# Substitutions in an antibody Fv against an Aphis ZAD domain-containing protein

The target was a ZAD domain-containing protein from Aphis: MSFRVDFRNLCRICLTEEIDLVDILTLGNSTEKWIQDIKAYYDVQIRFNEVKSTKLCLLCLGRIKTWRKDKVKATNNQVVIDFLDTKVQEQLPYHRFNVNED

The starting Fv, with heavy (HC) and light (LC) chains each numbered sequentially, was: VH: EVQLVESGGGLVQPGGSLRLSCAASGFTFSDYALSWVRQAPGKGLEWVATISYDSGSTYYLDSVKGRFTISRDSSKNTLYLQMNSLRAEDTAVYYCAPRHNGGLIYWGQGTLVTVSS VL: DIQMTQSPSSLSASVGDRVTITCKASQNAVASLAWYQQKPGKAPKTLIYLMDTLATGVPSRFSGSGSGTDFTLTISSLQPEDFATYFCLQSNVPPWTFGQGTKVEIK

Co-folded model of the target and the binder:
Amino acid sequence: MSFRVDFRNLCRICLTEEIDLVDILTLGNSTEKWIQDIKAYYDVQIRFNEVKSTKLCLLCLGRIKTWRKDKVKATNNQVVIDFLDTKVQEQLPYHRFNVNED
Amino acid sequence: EVQLVESGGGLVQPGGSLRLSCAASGFTFSDYALSWVRQAPGKGLEWVATISYDSGSTYYLDSVKGRFTISRDSSKNTLYLQMNSLRAEDTAVYYCAPRHNGGLIYWGQGTLVTVSS
Amino acid sequence: DIQMTQSPSSLSASVGDRVTITCKASQNAVASLAWYQQKPGKAPKTLIYLMDTLATGVPSRFSGSGSGTDFTLTISSLQPEDFATYFCLQSNVPPWTFGQGTKVEIK
């Protein structure tokens, strides 16, 4: 018999006790990705069958969703940065405006 | 299998009272917040009230606050909505839904409340 | 309070069409958005929750996306059984609020 309601009804991250909790272990095909992302973002390891809360509040989940989107944006922008770096390297031995032109 | 069965709807005069019940099974009742959502005939969905898993917190639509009381009895796996001072605009099908994973995933079939003279 | 403005209010489409329905939140505070299908005389059926999580038993032609204030339900290839009204719900900031609905008509 288990009556660990207090532990099971807290957000694993911020300890809020509200109706907004999402149990990470019940998200079907999405569970493993959420476990990985929670570990990556918060350095918190959610495990099956643990006594600790496996729930996060919507605010803490929302921060991960924003981080995922920002990470994709940052990754895509590295393509632009790499292109710009290539353009700078192409210009180092050659300058568009020569000092002797004026 | 999650099952939710609403009952207690009917015809009532303005100013009257009615108590709705929602019998729940197929999940651990005491672990979840529960909500009432209503839909007036031919209209959209409107959230009415929510009660926390331990009855410690209740939340209400402003237009029903003070008239409606949400409650739960975990020994009977039953959610209630006591509706007092009923108005014509309260006429709707009332649905019961537990709050799962930040949303309302499972719904009952609804019970019709008609407020008219 | 967060208002959810759903568009279009109705649309007509043919079987096989790609259908897109949007909900726009009045504030950038929505962390939990769900989509529902409702047929006449029936209770709502959950399609998507947590923005993009497909509910059990829902066909993969349904998908959810969006962030900030703009959220989208997509039906990649409309089927005859998809004729229904669709609603979004934000349910993380009380009062919880639904979009006004989008009626999808075949043809």
């Amino acid at each position: 018999m288990s009556f660990r309601v207090d532990f099971r009804n807290l957000c694993r991250i911020c300890l809020t006790e509200e109706i907004d909790l999402v149990d990470i272990l019940t998200l079907g095909n999405s569970t493993e990705k959420w476990i990985q992302d929670i570990k990556a973002y918060y350095d918190v390891q959610i495990r099956f069958n643990e006594v600790k809360s496996t729930k996060l509040c919507l605010l803490c989940l929302g921060r991960i969703k924003t981080w995922r989107k920002d990470k994709v944006k940052a990754t895509n922008n590295q393509v632009v940065i790499d292109f710009l770096d290539t353009k700078v390297q192409e210009q180092l031995p050659y300058h568009r405006f020569n000092v002797n032109e004026d | 299998e999650v099952q939710l069965v609403e009952s207690g709807g009917g015809l009532v005069q303005p100013g009257g009272s009615l108590r709705l019940s929602c019998a729940a099974s197929g999940f651990t009742f005491s672990d979840y917040a529960l909500s009432w959502v209503r839909q007036a005939p031919g209209k959209g969905l409107e959230w009415v009230a929510t009660i926390s898993y331990d009855s410690g917190s209740t939340y209400y639509l402003d237009s029903v606050k003070g008239r409606f009381t949400i409650s739960r009895d975990s020994s009977k796996n039953t959610l209630y909505l006591q509706m007092n001072s009923l108005r014509a605009e309260d006429t709707a099908v009332y649905y019961c839904a537990p709050r799962h994973n930040g949303g309302l995933i499972y719904w009952g079939q609804g019970t019709l409340v008609t407020v008219s003279s | 309070d967060i208002q959810m403005t759903q568009s279009p209010s109705s649309l007509s489409a043919s079987v096989g069409d790609r259908v897109t329905i949007t909900c726009k939140a009045s504030q950038n505070a929505v962390a939990s958005l769900a989509w529902y299908q409702q047929k006449p005389g029936k209770a709502p059926k959950t399609l998507i929750y947590l923005m993009d999580t497909l509910a059990t038993g829902v066909p993969s032609r349904f998908s959810g996306s969006g962030s900030g204030t703009d959220f989208t339900l997509t039906i990649s290839s409309l089927q005859p059984e998809d004729f229904a009204t669709y609603f979004c719900l934000q349910s993380n900031v009380p009062p919880w609020t639904f979009g006004q609905g989008t009626k999808v008509e075949i043809k």

All structures and binding effects described here were computed, not measured.

## Round 1: LC S32G

When LC S32G was introduced into the starting design, predicted binding improved. The starting Fv could not be placed reliably on the target, whereas the variant docked with LC Gly32, in CDR-L1, grazing target Leu58. Removing the side chain may have let the loop approach the helix carrying Leu58. This variant became the working design.

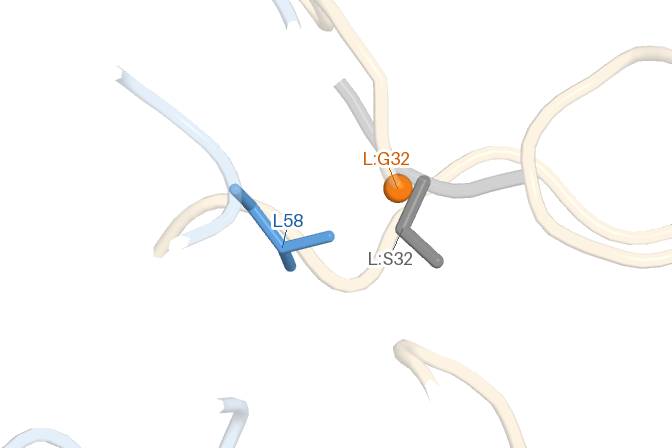
LC S32G is shown with target Leu58, with old side chains gray, new ones orange and target residues blue. The close-ups each come from a single predicted structure, whose polar contacts are dashed; only those that persist from model to model count as bonds in the text.

## Round 2: HC Y59S and LC G32I

Versus the working design, HC Y59S with LC G32I was predicted to bind far worse. No reliable binding mode remained. HC Tyr59, in CDR-H2, had packed against target Ile19, and LC Gly32 had lain beside target Leu58. Losing the aromatic ring, crowding the helix with isoleucine, or both could have been responsible.

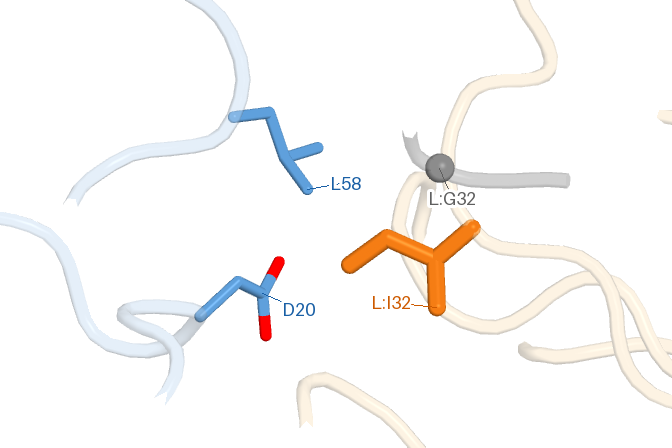
LC G32I is shown with target Asp20 and Leu58.

## Round 3: HC G56R and LC T53I

Once HC G56R and LC T53I were introduced, the modelled interaction strengthened. In CDR-H2, HC Arg56 formed a salt bridge with target Glu17, where glycine had made no lasting contact. In CDR-L2, LC Thr53 had only brushed target Ser30, while the more hydrophobic isoleucine packed against both Ser30 and Leu27. Elsewhere, LC Val30 gained packing on target Lys65, and LC Ser67 lost a hydrogen bond to target Lys69. Both substitutions were kept, although their contributions were not separated.

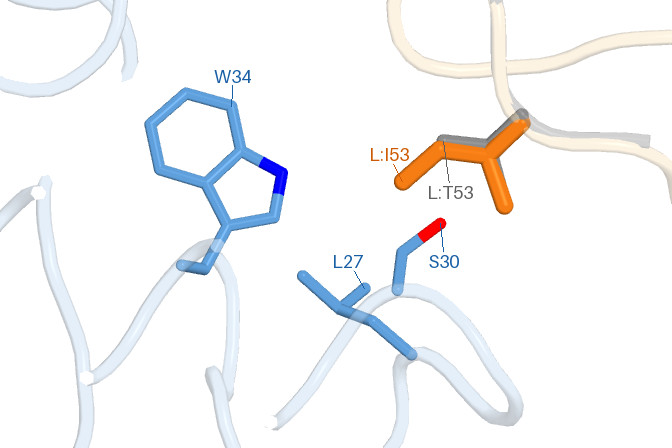
LC T53I is shown with target Leu27, Ser30 and Trp34.

## Round 4: HC S52P and LC I53L

Swapping in HC S52P and LC I53L left the Fv a weaker predicted binder. HC Pro52 packed on target Ile19, which serine had only skimmed, while LC Leu53 kept target Leu27 but lost Ser30. Leucine's different branching may have fitted less well, or proline may have strained CDR-H2. Neither was retained.

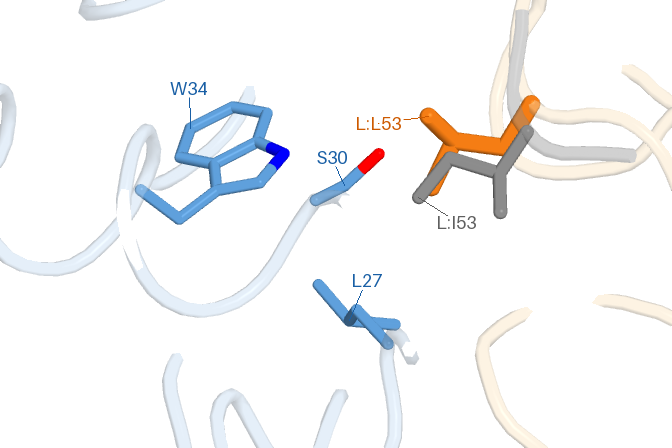
LC I53L is shown with target Leu27, Ser30 and Trp34.

## Round 5: HC G102F, LC M51A and LC N92K

When HC G102F, LC M51A and LC N92K were introduced, predicted binding improved. In CDR-H3, HC Gly102 had made only glancing contact with target Asp20, Val22 and Leu58. Phenylalanine packed against these and Leu21, plausibly filling a largely hydrophobic space between loop and helix. LC Lys92, in CDR-L3, packed on target Leu58, which asparagine had scarcely reached.

LC Ala51 gave up methionine's packing on target Lys65. LC Val30 shifted from target Lys65 to Leu58, and LC Ala31 lost its packing on Leu58. The substitutions were carried forward as a set, with none individually credited.

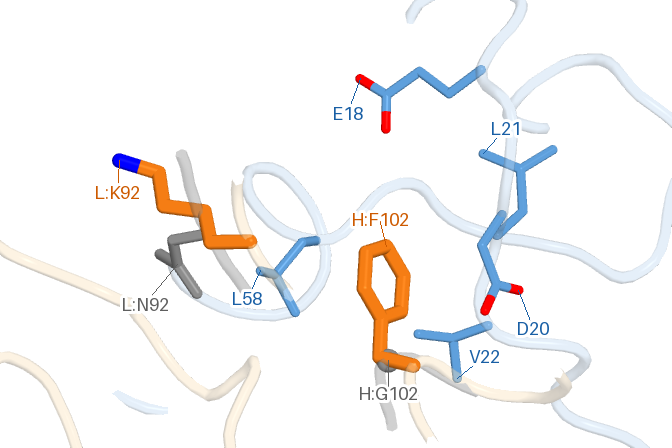
HC G102F and LC N92K are shown with target Asp20, Leu21, Val22 and Leu58.

## Round 6: HC Y53H, HC F102H and LC D52Y

Versus the working design, the combination of HC Y53H, HC F102H and LC D52Y was predicted to bind much more weakly. The variant could not be docked with confidence. HC Tyr53 had packed and hydrogen-bonded with target Asn9, and LC Asp52 had formed a salt bridge with target Lys65, which tyrosine could not replace. Histidine at HC 102 was also more polar than the phenylalanine that had lain against target Val22 and Leu58. The cause was not isolated.

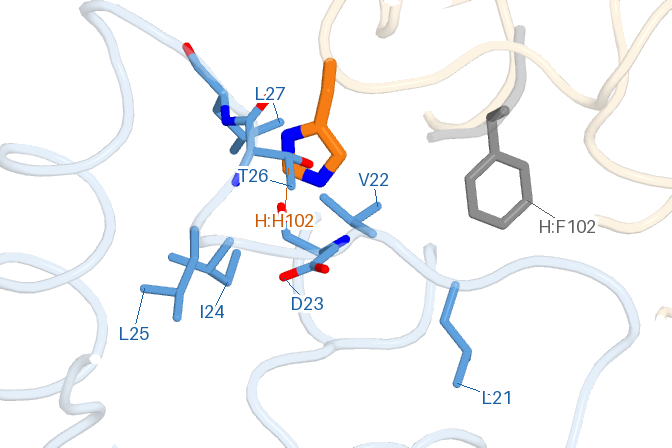
HC F102H is overlaid on the earlier pose, with target residues Leu21 through Leu27.

## Round 7: HC Y32F, HC N101D and HC F102K

Once HC Y32F, HC N101D and HC F102K were introduced, the modelled interaction weakened sharply. No dependable complex emerged. HC Tyr32, in CDR-H1, had made no persistent contact, but HC Asn101 had packed on target Val22 and hydrogen-bonded to Thr26 and the Asp23 backbone. Aspartate lacks asparagine's hydrogen-bond donor, and lysine brought charge to the hydrophobic site of HC Phe102. Either could explain the loss.

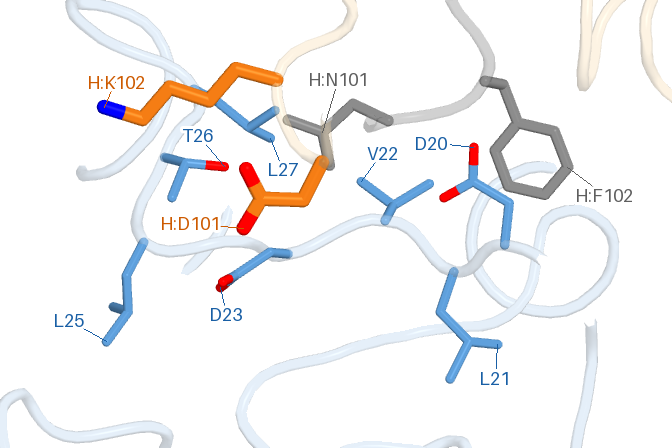
HC F102K and HC N101D are overlaid on the earlier pose, with target Asp20, Val22, Asp23 and Thr26.

## Round 8: LC L50M

Swapping in LC L50M made the Fv a far weaker predicted binder. LC Leu50, in CDR-L2, had packed on target Val22, and with methionine the placement became uncertain. Because both residues are hydrophobic, this single substitution suggested that leucine's branched shape mattered.

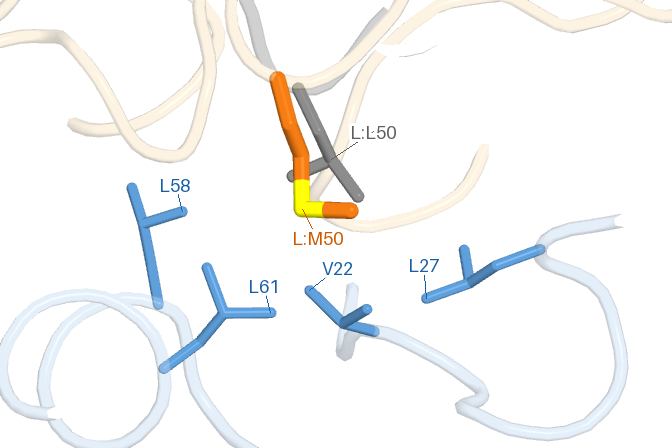
LC L50M is overlaid on the earlier pose, with target Val22, Leu27, Leu58 and Leu61.

## Round 9: HC Y53H and LC L50A

When HC Y53H and LC L50A were introduced, predicted binding fell steeply. HC His53 preserved tyrosine's packing and hydrogen bond with target Asn9. LC Ala50 gained a backbone hydrogen bond with target Lys65 but lost Val22, and LC Ala31 no longer packed on Lys65. The lost packing was the likelier cause, consistent with round 8, although histidine may have contributed.

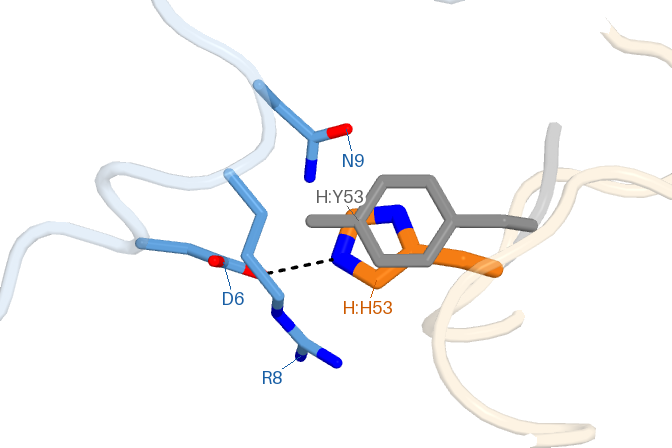
HC Y53H is shown with target Asp6, Arg8 and Asn9.

## Round 10: HC N101S, LC A31M and LC L50E

Versus the working design, HC N101S with LC A31M and LC L50E was predicted to bind far worse. The model settled on no convincing arrangement. Serine may have been too short to reproduce the hydrogen bonds of HC Asn101, and glutamate put a charge where LC Leu50 had met target Val22. Methionine also added bulk where LC Ala31 had packed on target Lys65. These effects could not be distinguished.

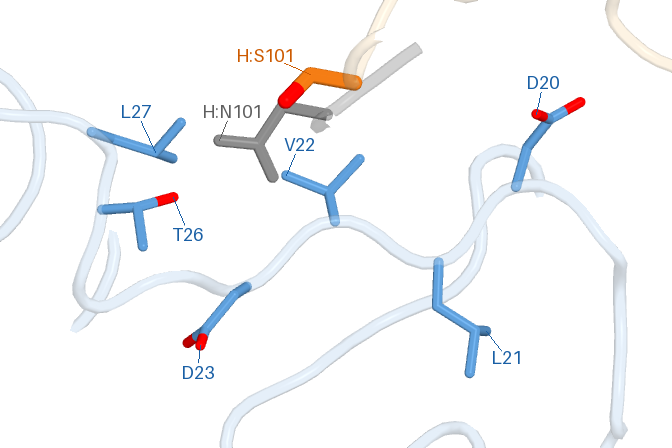
HC N101S is shown with target Val22, Asp23 and Thr26.

## Round 11: HC R99Q, HC H100R and LC A31V

Once HC R99Q, HC H100R and LC A31V were introduced, the modelled interaction persisted essentially unaltered. At HC 99, a salt bridge with target Asp20 became a hydrogen bond. HC Arg100 exchanged histidine's hydrogen bond to target Thr26 for a salt bridge with Asp23, while still packing on Thr26. LC Val31, like alanine, packed on target Lys65. HC Asn101 gained packing on target Leu27, and HC Ala33 lost it on Ile19. Gains and losses apparently balanced, and the working design was unchanged.

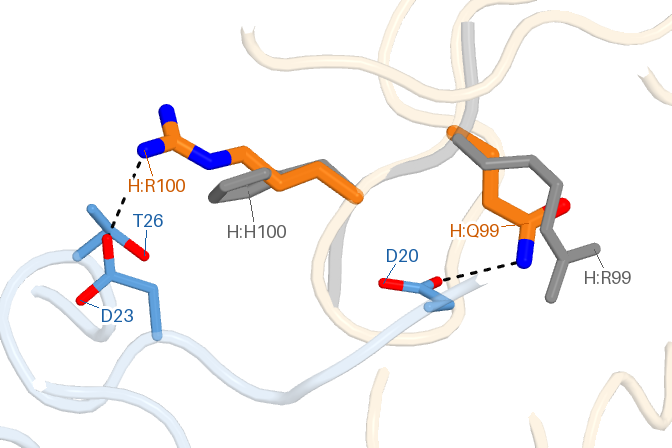
HC H100R and HC R99Q are shown with target Asp20, Asp23 and Thr26.

## Round 12: HC I51L and LC D52E

Swapping in HC I51L and LC D52E left a much weaker predicted binder. Its position on the target was unresolved. HC Ile51 had only grazed target Ile19, whereas LC Asp52 had paired with target Lys65. Glutamate kept the charge but may have been too long, although an effect of leucine on CDR-H2 was not excluded.

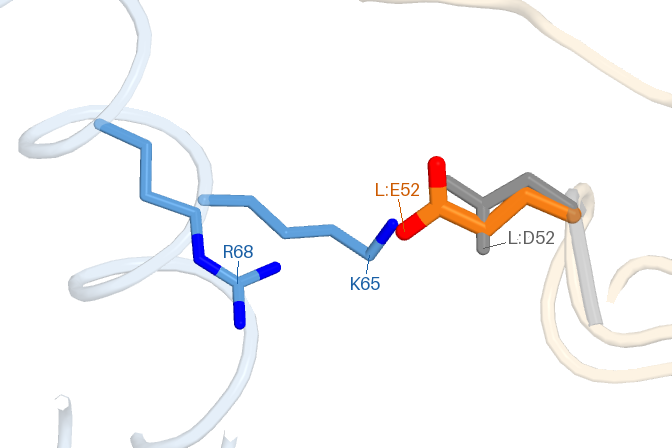
LC D52E is overlaid on the earlier pose, with target Lys65 and Arg68.

## Round 13: LC D52Q

When LC D52Q was introduced alone, predicted binding was greatly weakened. The Fv again lacked a well-defined binding mode. Glutamine, neutral and longer than aspartate, could not form the salt bridge with target Lys65. Together with round 12, this suggested that both charge and length might matter.

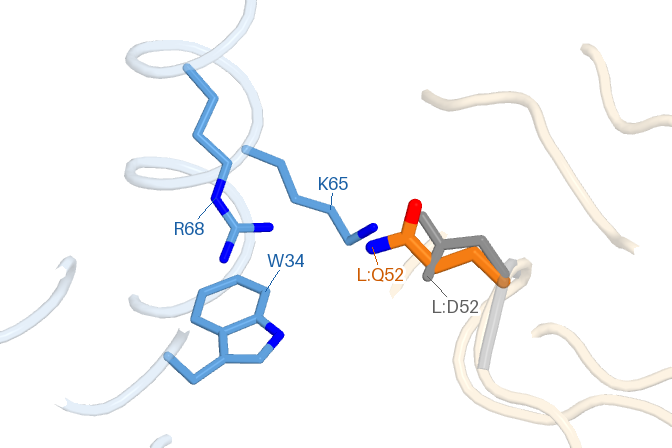
LC D52Q is overlaid on the earlier pose, with target Trp34, Lys65 and Arg68.

## Round 14: LC L50W and LC D52T

Versus the working design, LC L50W with LC D52T was predicted to bind far worse. No trustworthy placement was found. Tryptophan may have overfilled leucine's site against target Val22, and threonine removed the charge that had paired with target Lys65.

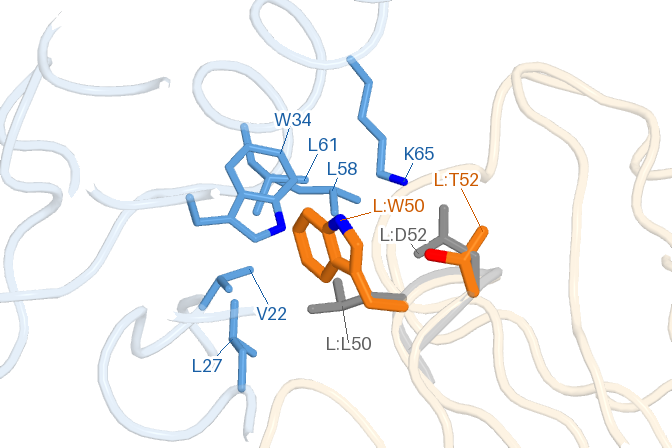
LC L50W and LC D52T are overlaid on the earlier pose, with target Val22, Leu58 and Lys65.

## Round 15: HC H100Q, HC I105R and LC V30I

Once HC H100Q, HC I105R and LC V30I were introduced, the modelled interaction strengthened. LC Ile30 extended valine's packing on target Leu58 to Leu59, a plausible but unisolated source of the gain. HC Gln100 only brushed target Thr26, giving up histidine's hydrogen bond and packing. Neither residue at HC 105 made sustained contact, so contacts revealed nothing about its role. All three substitutions were kept.

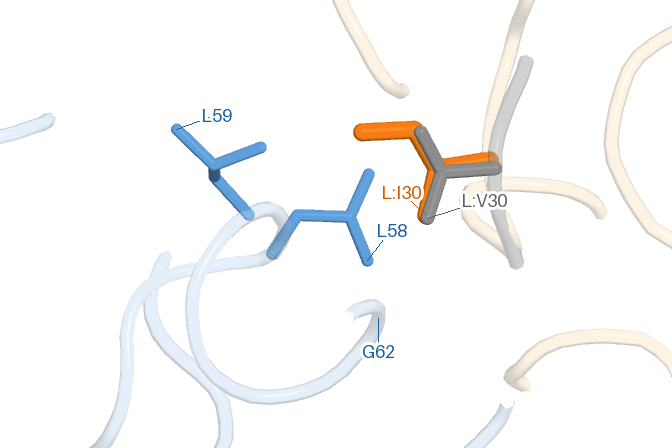
LC V30I is shown with target Leu58, Leu59 and Gly62.

## Final design

The round 15 variant was the best overall, with a confidently modelled interface and far better predicted binding than the start: VH: EVQLVESGGGLVQPGGSLRLSCAASGFTFSDYALSWVRQAPGKGLEWVATISYDSRSTYYLDSVKGRFTISRDSSKNTLYLQMNSLRAEDTAVYYCAPRQNFGLRYWGQGTLVTVSS VL: DIQMTQSPSSLSASVGDRVTITCKASQNAIAGLAWYQQKPGKAPKTLIYLADILATGVPSRFSGSGSGTDFTLTISSLQPEDFATYFCLQSKVPPWTFGQGTKVEIK

It carried HC G56R, H100Q, G102F and I105R, and LC V30I, S32G, M51A, T53I and N92K. In this model, the LC Ser67 hydrogen bond to target Lys69 had returned. The HC Arg56 salt bridge was no longer evident, and HC Asp54 lay near the like-charged target Glu17.

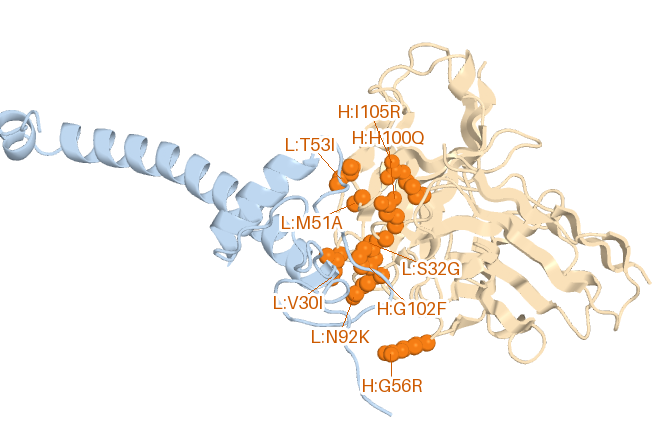
The final complex is shown with the target pale blue, the binder pale orange and side chains differing from the start as orange spheres.

## What the predictions favored

The predictions favored closely fitted packing on the target's hydrophobic residues. HC Phe102 and LC Leu50 covered target Val22, while HC Phe102, LC Ile30 and LC Lys92 met target Leu58, with room left by LC Gly32. LC Tyr49 and Ile53 covered target Leu27. HC Ala33, Thr50 and Tyr59, with LC Trp96, surrounded target Ile19.

The favored polar contacts were a short acidic side chain at LC 52 for target Lys65, asparagine at HC 101 for target Thr26 and the Asp23 backbone, and tyrosine at HC 53 for target Asn9. HC Arg99 paired with target Asp20, although glutamine was tolerated in one combination. HC 100 accepted several polar side chains.

The predictions argued most clearly against replacing LC Leu50 or LC Asp52, since every variant at either position fared far worse, including a single substitution at each. On evidence from combinations only, they also disfavored polar or charged residues at HC 102, replacement of HC Asn101, bulk at LC 32 and loss of the ring at HC 59.